Our target was a bacterial protein with a Roadblock/LAMTOR2 domain. Its binding site was a largely helical face, where hydrophobic side chains lay beside exposed glutamates, with strands and loops along the edge.

Here is the target's sequence: MNIQKLNGCLEGLRKDLGDGLLASSIVSTDDGQVLVATDRSNTAGATLLNEITASIREGLKTYPVELGQYYYIDVAGNMGILAIPFGDYQWAIVVNKKQVKLGLLLNVVLPNIINAFEDAVVS

And here is the 65-residue minibinder we started from: DKTVERKRRRFIELGEQVNREKPSPRLEEIIREAKEHPERMNAFVLAKAFIELLEFWLKSKGYIQ

Modelled complex:
């Protein structure tokens, strides 16, 4: 894991989404520690998202199937949350749905940021 | 299952913390169901509960209205 590359992930995401990016963090799934964030005071949100991911994985075992590269939560109002778990880390991304269309996010932005994130984690 | 029971207890703890900051009758109902009906708690039910808790937390912090 390379902290400079993780910061680069957040900087690249800001360039891709502009003001449509409301918040983002990359956290350890082992203990919920925030490694990089747009707002480091957001630790409870990281803990909640880690619990959501773990519960989804547990539920998927009953089929069984594996969780893929990401999932998306359509939050009431104008917010969406993209979760990208990889290795012992998770990238949380909160967007304004009025400014960031889901098709652009999932088909254009996501493939590039996943590659950068995976590179930062394995480095 | 020990994993599900641990997550249920964690949800109650975090849920009560969020509810103290910004009380909500809906969140109180969800917390009560988790306490009184542990037999209804499985991995997907808890995933949904944590998602709802995250939404309440975002509201309490002013990210949504």
């Amino acid at each position: 894991m390379n902290i400079q590359k993780l910061n680069g992930c957040l900087e690249g995401l800001r360039k891709d989404l502009g003001d449509g990016l409301l918040a983002s963090s990359i956290v350890s799934t082992d203990d919920g520690q925030v490694l990089v964030a747009t707002d480091r005071s957001n630790t409870a949100g990281a803990t909640l998202l880690n619990e959501i991911t773990a519960s989804i994985r547990e539920g998927l075992k009953t089929y069984p199937v594996e969780l893929g590269q990401y999932y998306y939560i359509d939050v009431a109002g104008n917010m969406g949350i993209l979760a990208i778990p990889f290795g012992d880390y998770q990238w949380a991304i909160v967007v304004n749905k009025k400014q960031v269309k889901l098709g652009l996010l999932l088909n254009v932005v996501l493939p590039n940021i996943i590659n950068a994130f995976e590179d930062a984690v394995v480095s | 299952d020990k994993t599900v029971e641990r997550k249920r207890r964690r949800f109650i703890e975090l849920g009560e913390q969020v509810n103290r900051e910004k009380p909500s009758p809906r969140l109180e109902e969800i917390i009560r169901e988790a306490k009184e009906h542990p037999e209804r708690m499985n991995a997907f039910v808890l995933a949904k509960a944590f998602i709802e808790l995250l939404e309440f937390w975002l509201k309490s912090k002013g990210y949504i209205q």

The binder's third helix ran across the hydrophobic surface, from target Y63 at one end to target M79 at the other, while its first helix faced target T47, L48, E51 and A54. Each round tested one replacement against the baseline, meaning the best design up to that point. All the structures and outcomes you will meet here were computed, and none was confirmed by experiment.

In round one, the V18I replacement reduced predicted affinity for the target. Binder V18, in the first helix, had made no consistent contact with the target, and the isoleucine variant could not be placed reliably. The contacts do not explain this loss.

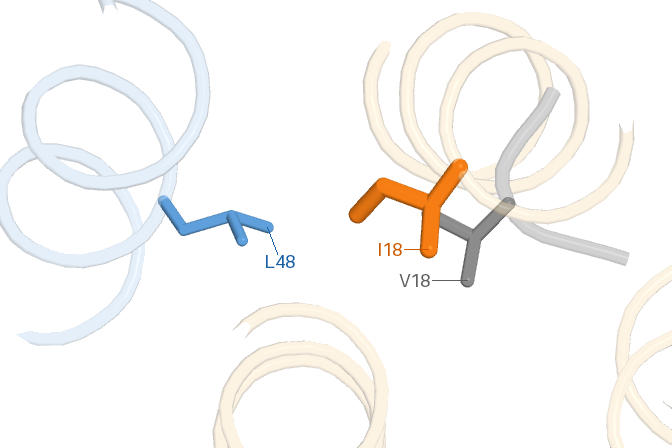
V18I is shown near target L48, with the old side chain in gray, the new one in orange and the target in blue. Dashes in these pictures mark polar contacts in a single prediction; a bond that most other predictions lack is treated as absent in the text.

Carrying F44Y, the modelled complex of round two appeared less stable than the baseline. Binder F44, in the third helix, had rested against target G59, L60 and Y63. Tyrosine adds only a hydroxyl, yet the binding arrangement became uncertain, which suggests that this patch suited the unadorned ring.

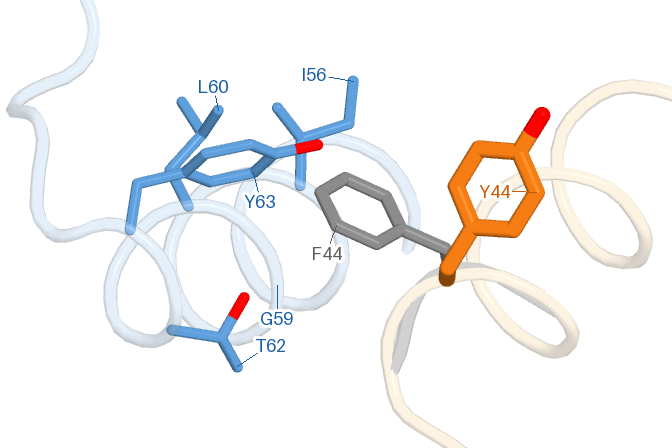
F44Y, overlaid on the earlier design's pose, is shown with target I56, G59, L60, T62 and Y63.

With F50N, in round three, the predicted affinity fell. Binder F50, midway along the third helix, had covered target E51 and I52. No dependable pose emerged with asparagine, whose short, polar side chain probably could not supply the same broad surface.

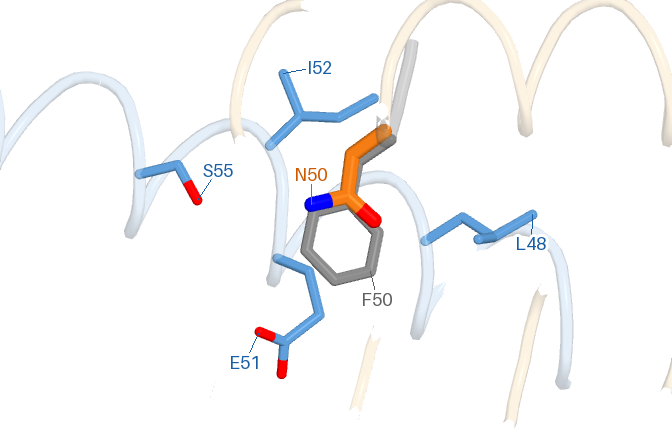
F50N is shown with target L48, E51, I52 and S55.

After I51M, in round four, the binder showed a predicted loss in affinity. Its I51 had nestled against target I52 in a helix and target I73 in a strand. Methionine is also hydrophobic, but longer and more flexible, and it left the complex poorly defined. The branched shape of isoleucine may have mattered.

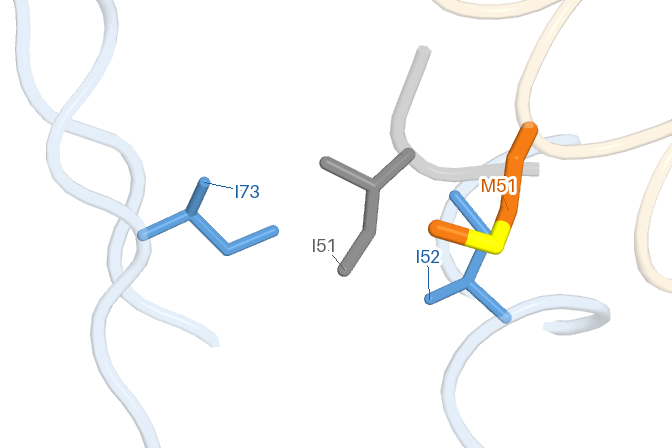
I51M is shown with target I52 and I73.

In round five, L58I lowered the computed affinity. Binder L58, near the end of the third helix, had leaned on target M79. Isoleucine has the same atoms but branches closer to the backbone, so it may have reached that methionine less well, although the model was too uncertain to show this.

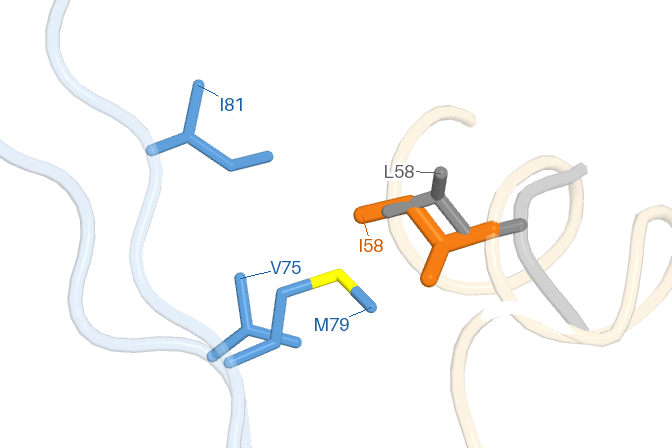
L58I is shown with target V75, M79 and I81.

Carrying F50Y, the complex in round six was predicted to be more stable than the baseline. Tyrosine kept the phenylalanine's contacts with target E51 and I52 and also touched target L48. An aromatic ring with a polar tip plausibly suited this border between charged and hydrophobic surface. Y50 entered the baseline.

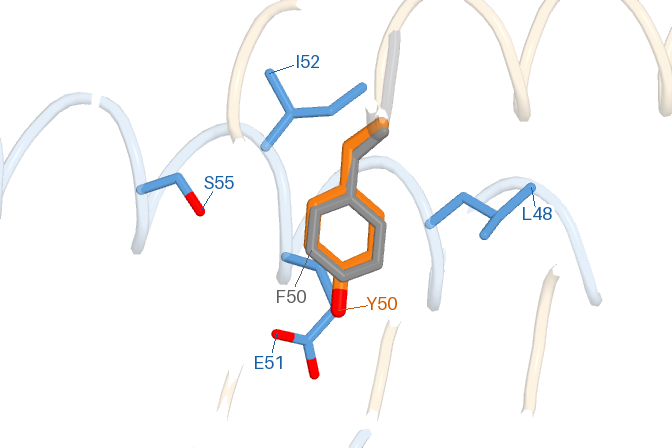
F50Y is shown with target L48, E51, I52 and S55.

With F44L, in round seven, the modelled affinity fell sharply. Where the binder's phenylalanine had met target G59, L60 and Y63, leucine yielded no trustworthy arrangement. Glycine has no side chain and lets a flat ring lie close to a helix, a fit that leucine perhaps could not copy.

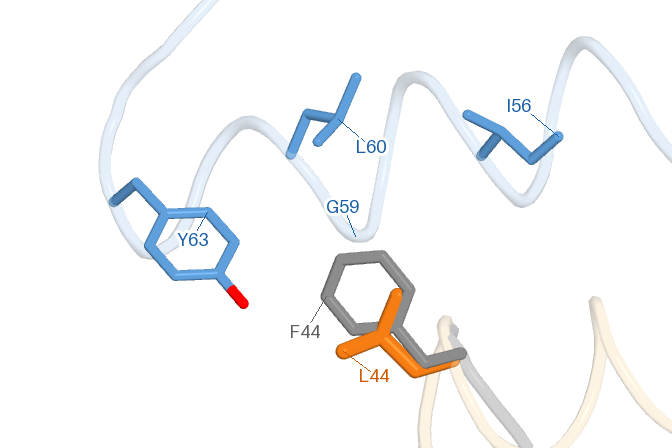
F44L is shown with target I56, G59, L60 and Y63.

Round eight returned to I51M, now alongside Y50, and the binder showed a large loss in predicted affinity. Isoleucine had still been in contact with target I52 and I73, and methionine again left the pose unresolved. The preference for isoleucine thus held with either neighbour.

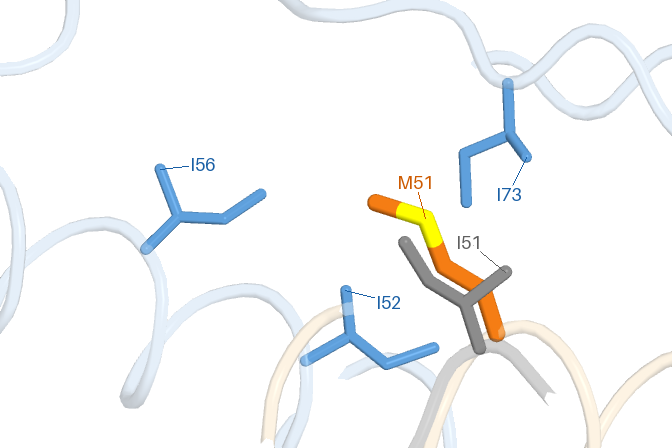
I51M is shown with target I52, I56 and I73.

In round nine, the D1S replacement enhanced predicted affinity. The aspartate at the binder's N-terminus had sat close to target E58, putting like charges together. Serine only grazed that glutamate, so the benefit probably came from relieving repulsion. S1 was carried forward.

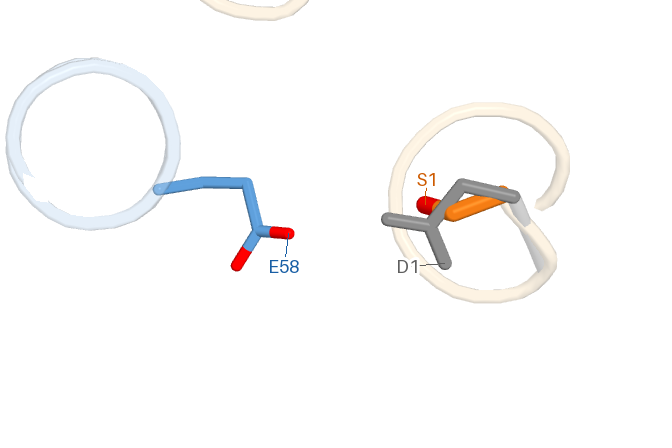
D1S is shown with target E58.

Carrying L58S, the modelled complex of round ten appeared far less stable than the baseline. The binder lost the leucine that had lain against target M79, and its position became uncertain. Serine is small and polar, and taken with the isoleucine result, this suggests a need for both nonpolar bulk and the right shape.

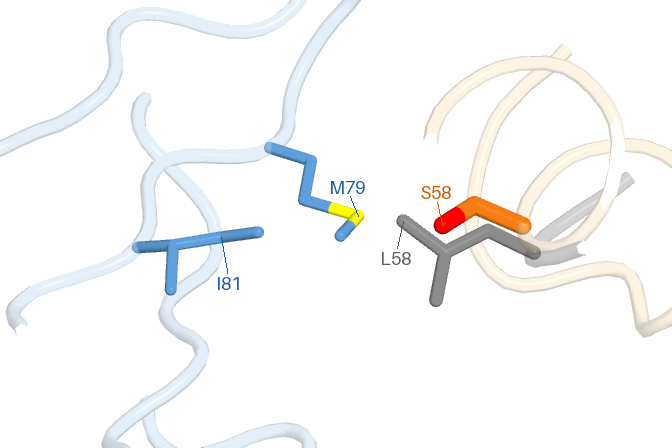
L58S is shown with target M79 and I81.

With K7L, in round eleven, the predicted affinity rose substantially. Binder K7, in the first helix, had formed a salt bridge with target E51 and touched target A54. Leucine gave up the bridge and settled against target A54 and S55. Meanwhile, binder R6 picked up a salt bridge to target E51, binder S1 hydrogen-bonded to target E58, and binder L14 regained contact with target T47. My reading is that leucine covered a patch of small side chains better while the neighbouring arginine took over the charge pairing. L7 joined Y50 and S1 in the baseline.

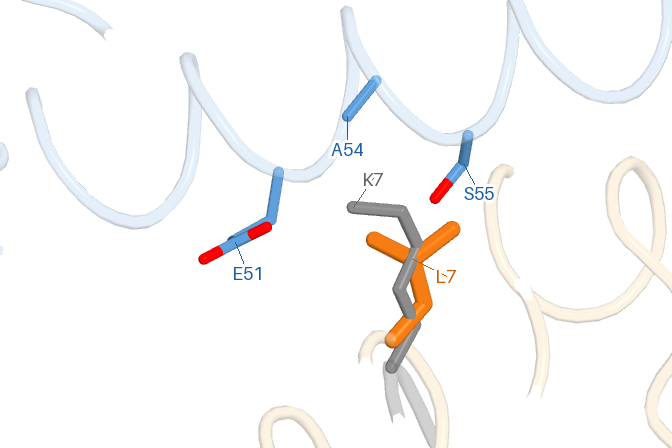
K7L is shown with target E51, A54 and S55.

After Y50F, in round twelve, the binder's computed affinity was about level with the baseline. Both rings lay on target E51 and I52, and by now the tyrosine no longer touched target L48. The hydroxyl's earlier advantage therefore seemed to depend on its surroundings. Y50 stayed.

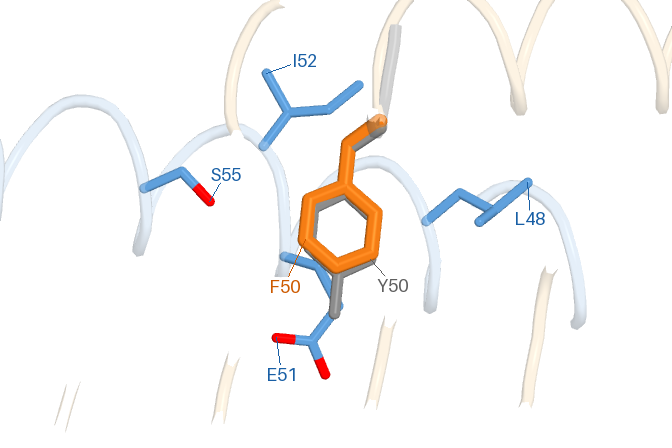
Y50F is shown with target L48, E51, I52 and S55.

In round thirteen, V4I was roughly neutral for predicted affinity. Binder V4, early in the first helix, had only brushed target E58, and isoleucine made fuller contact. Extra hydrocarbon against a charged side chain apparently brought little, and V4 was retained.

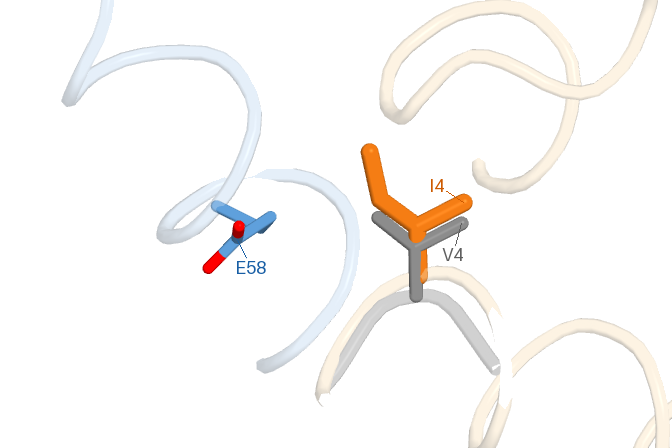
V4I is shown with target E58.

Carrying L54K, the complex in round fourteen was predicted to be much less stable. Binder L54, in the third helix, had sat among target L48, I52 and I81. With lysine there was no credible pose, most likely because burying a charge among those hydrophobic side chains is costly.

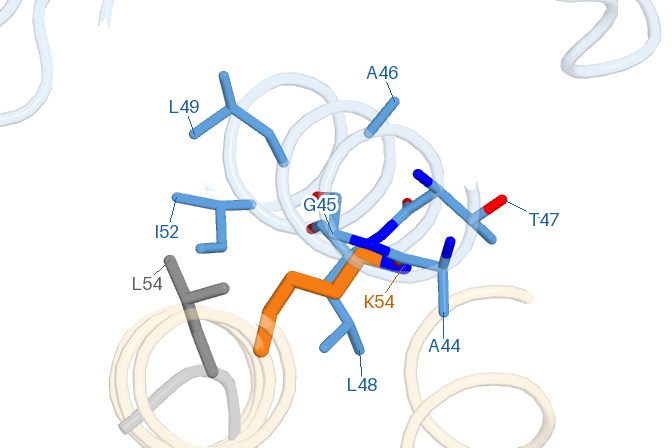
L54K, overlaid on the earlier design's pose, is shown with target A44, G45, A46, T47, L48, L49 and I52.

With Y50E, in round fifteen, the modelled affinity fell. Glutamate still reached target E51 and I52 and added a hydrogen bond to target S55, but it put negative charge beside target E51. Binder R6 lost its salt bridge to that residue and binder A47 left target S55, while binder Y63 gained contact with target M79. Repulsion and the missing ring probably outweighed the additions.

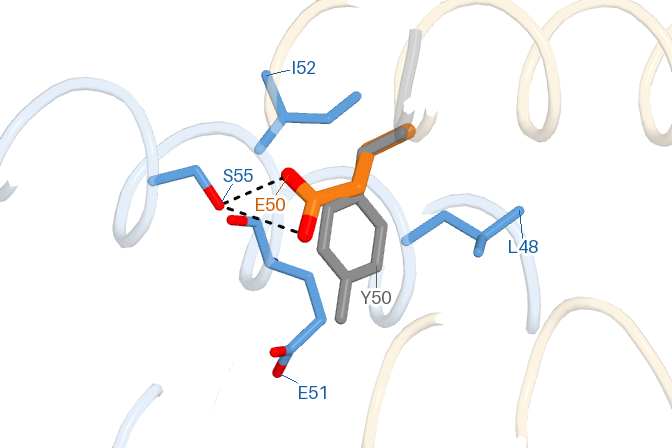
Y50E is shown with target L48, E51, I52 and S55.

After F44E, in round sixteen, the binder showed a predicted loss in affinity. A hydrogen bond to target Y63 took the place of the ring's packing against target G59, L60 and Y63, and binder V4 made closer contact with target E58. The bond may have offered partial compensation, but like tyrosine and leucine before it, glutamate apparently could not reproduce the fit of phenylalanine.

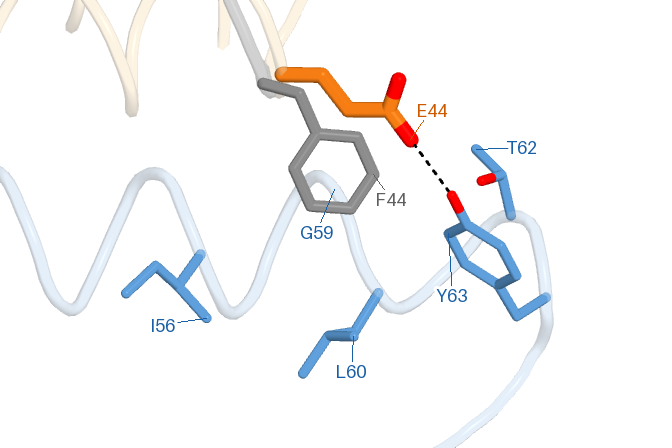
F44E is shown with target I56, G59, L60, T62 and Y63.

In round seventeen, A43Q greatly reduced the computed affinity. Binder A43, in the third helix, had sat against target E58, and glutamine extended to target G59 as well. Although binder Y63 picked up target M79, binder F44 lost target L60 and Y63, and binder I51 lost target I73. The longer side chain seems to have acted as a wedge, loosening the hydrophobic contacts nearby.

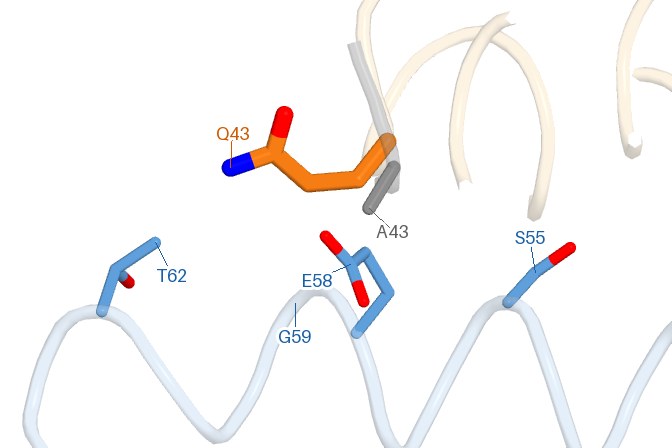
A43Q is shown with target S55, E58, G59 and T62.

Carrying A43Y, the modelled complex of round eighteen appeared far less stable than the baseline. Tyrosine also spread from target E58 onto G59, but the losses came at the start of the binder. Its S1 no longer hydrogen-bonded to target E58, its T3 left that same residue, and its L7 left target A54. Two different side chains thus pointed to the same inference, that there was little room here beyond alanine.

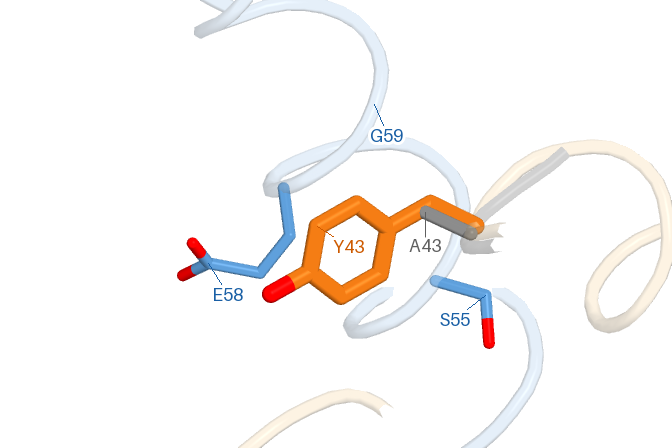
A43Y is shown with target S55, E58 and G59.

With Y50V, in round nineteen, the predicted affinity fell steeply. Valine touched target L48 and I52 but lost the ring's contact with target E51, while binder V4 drew closer to target E58. Being hydrophobic was evidently not enough. Valine, short and poorly suited to helices, probably could not cover the surface that either aromatic ring had.

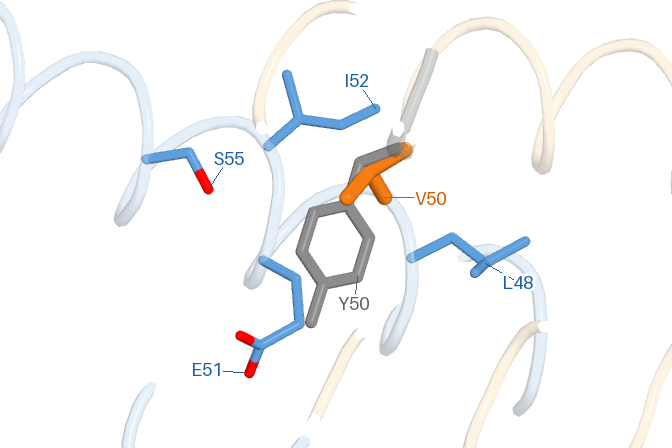
Y50V is shown with target L48, E51, I52 and S55.

The best design overall was the one reached in round eleven, carrying D1S, K7L and F50Y. It had a confidently modelled interface and was predicted to bind far better than the starting design.

Here is its sequence: SKTVERLRRRFIELGEQVNREKPSPRLEEIIREAKEHPERMNAFVLAKAYIELLEFWLKSKGYIQ

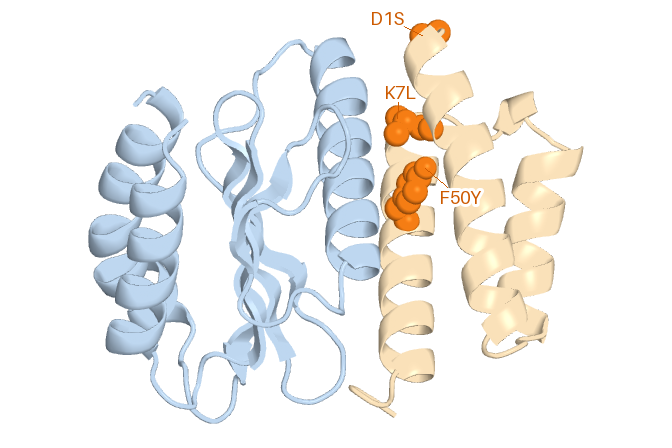
The whole final complex is shown with the target in pale blue, the binder in pale orange and the side chains that differ from the start as orange spheres.

So what did this target want from a binder? The predictions favored a closely fitted hydrophobic face on the binder's third helix. That meant phenylalanine at 44 against target G59, L60 and Y63, isoleucine at 51 against target I52 and I73, leucine at 54 among target L48, I52 and I81, and leucine at 58 against target V75 and M79. Binder position 50 called for an aromatic ring over target E51 and I52, with tyrosine and phenylalanine about equal in the final setting, and position 43 did best as a small alanine. Binder L14, L53 and W57 also gathered around target L48, but they were never varied.

At the binder's N-terminal end, the predictions favored an uncharged serine at position 1 beside target E58 and leucine at 7 over target A54 and S55, with binder R6 and R10 pairing with target E51. They disfavored negative charge next to those target glutamates, charged or small polar side chains in the hydrophobic face, and extra bulk at binder position 43. Even conservative replacements at binder positions 44, 51 and 58 lowered predicted affinity, so the models favored keeping the shape of those side chains as well as their hydrophobic character.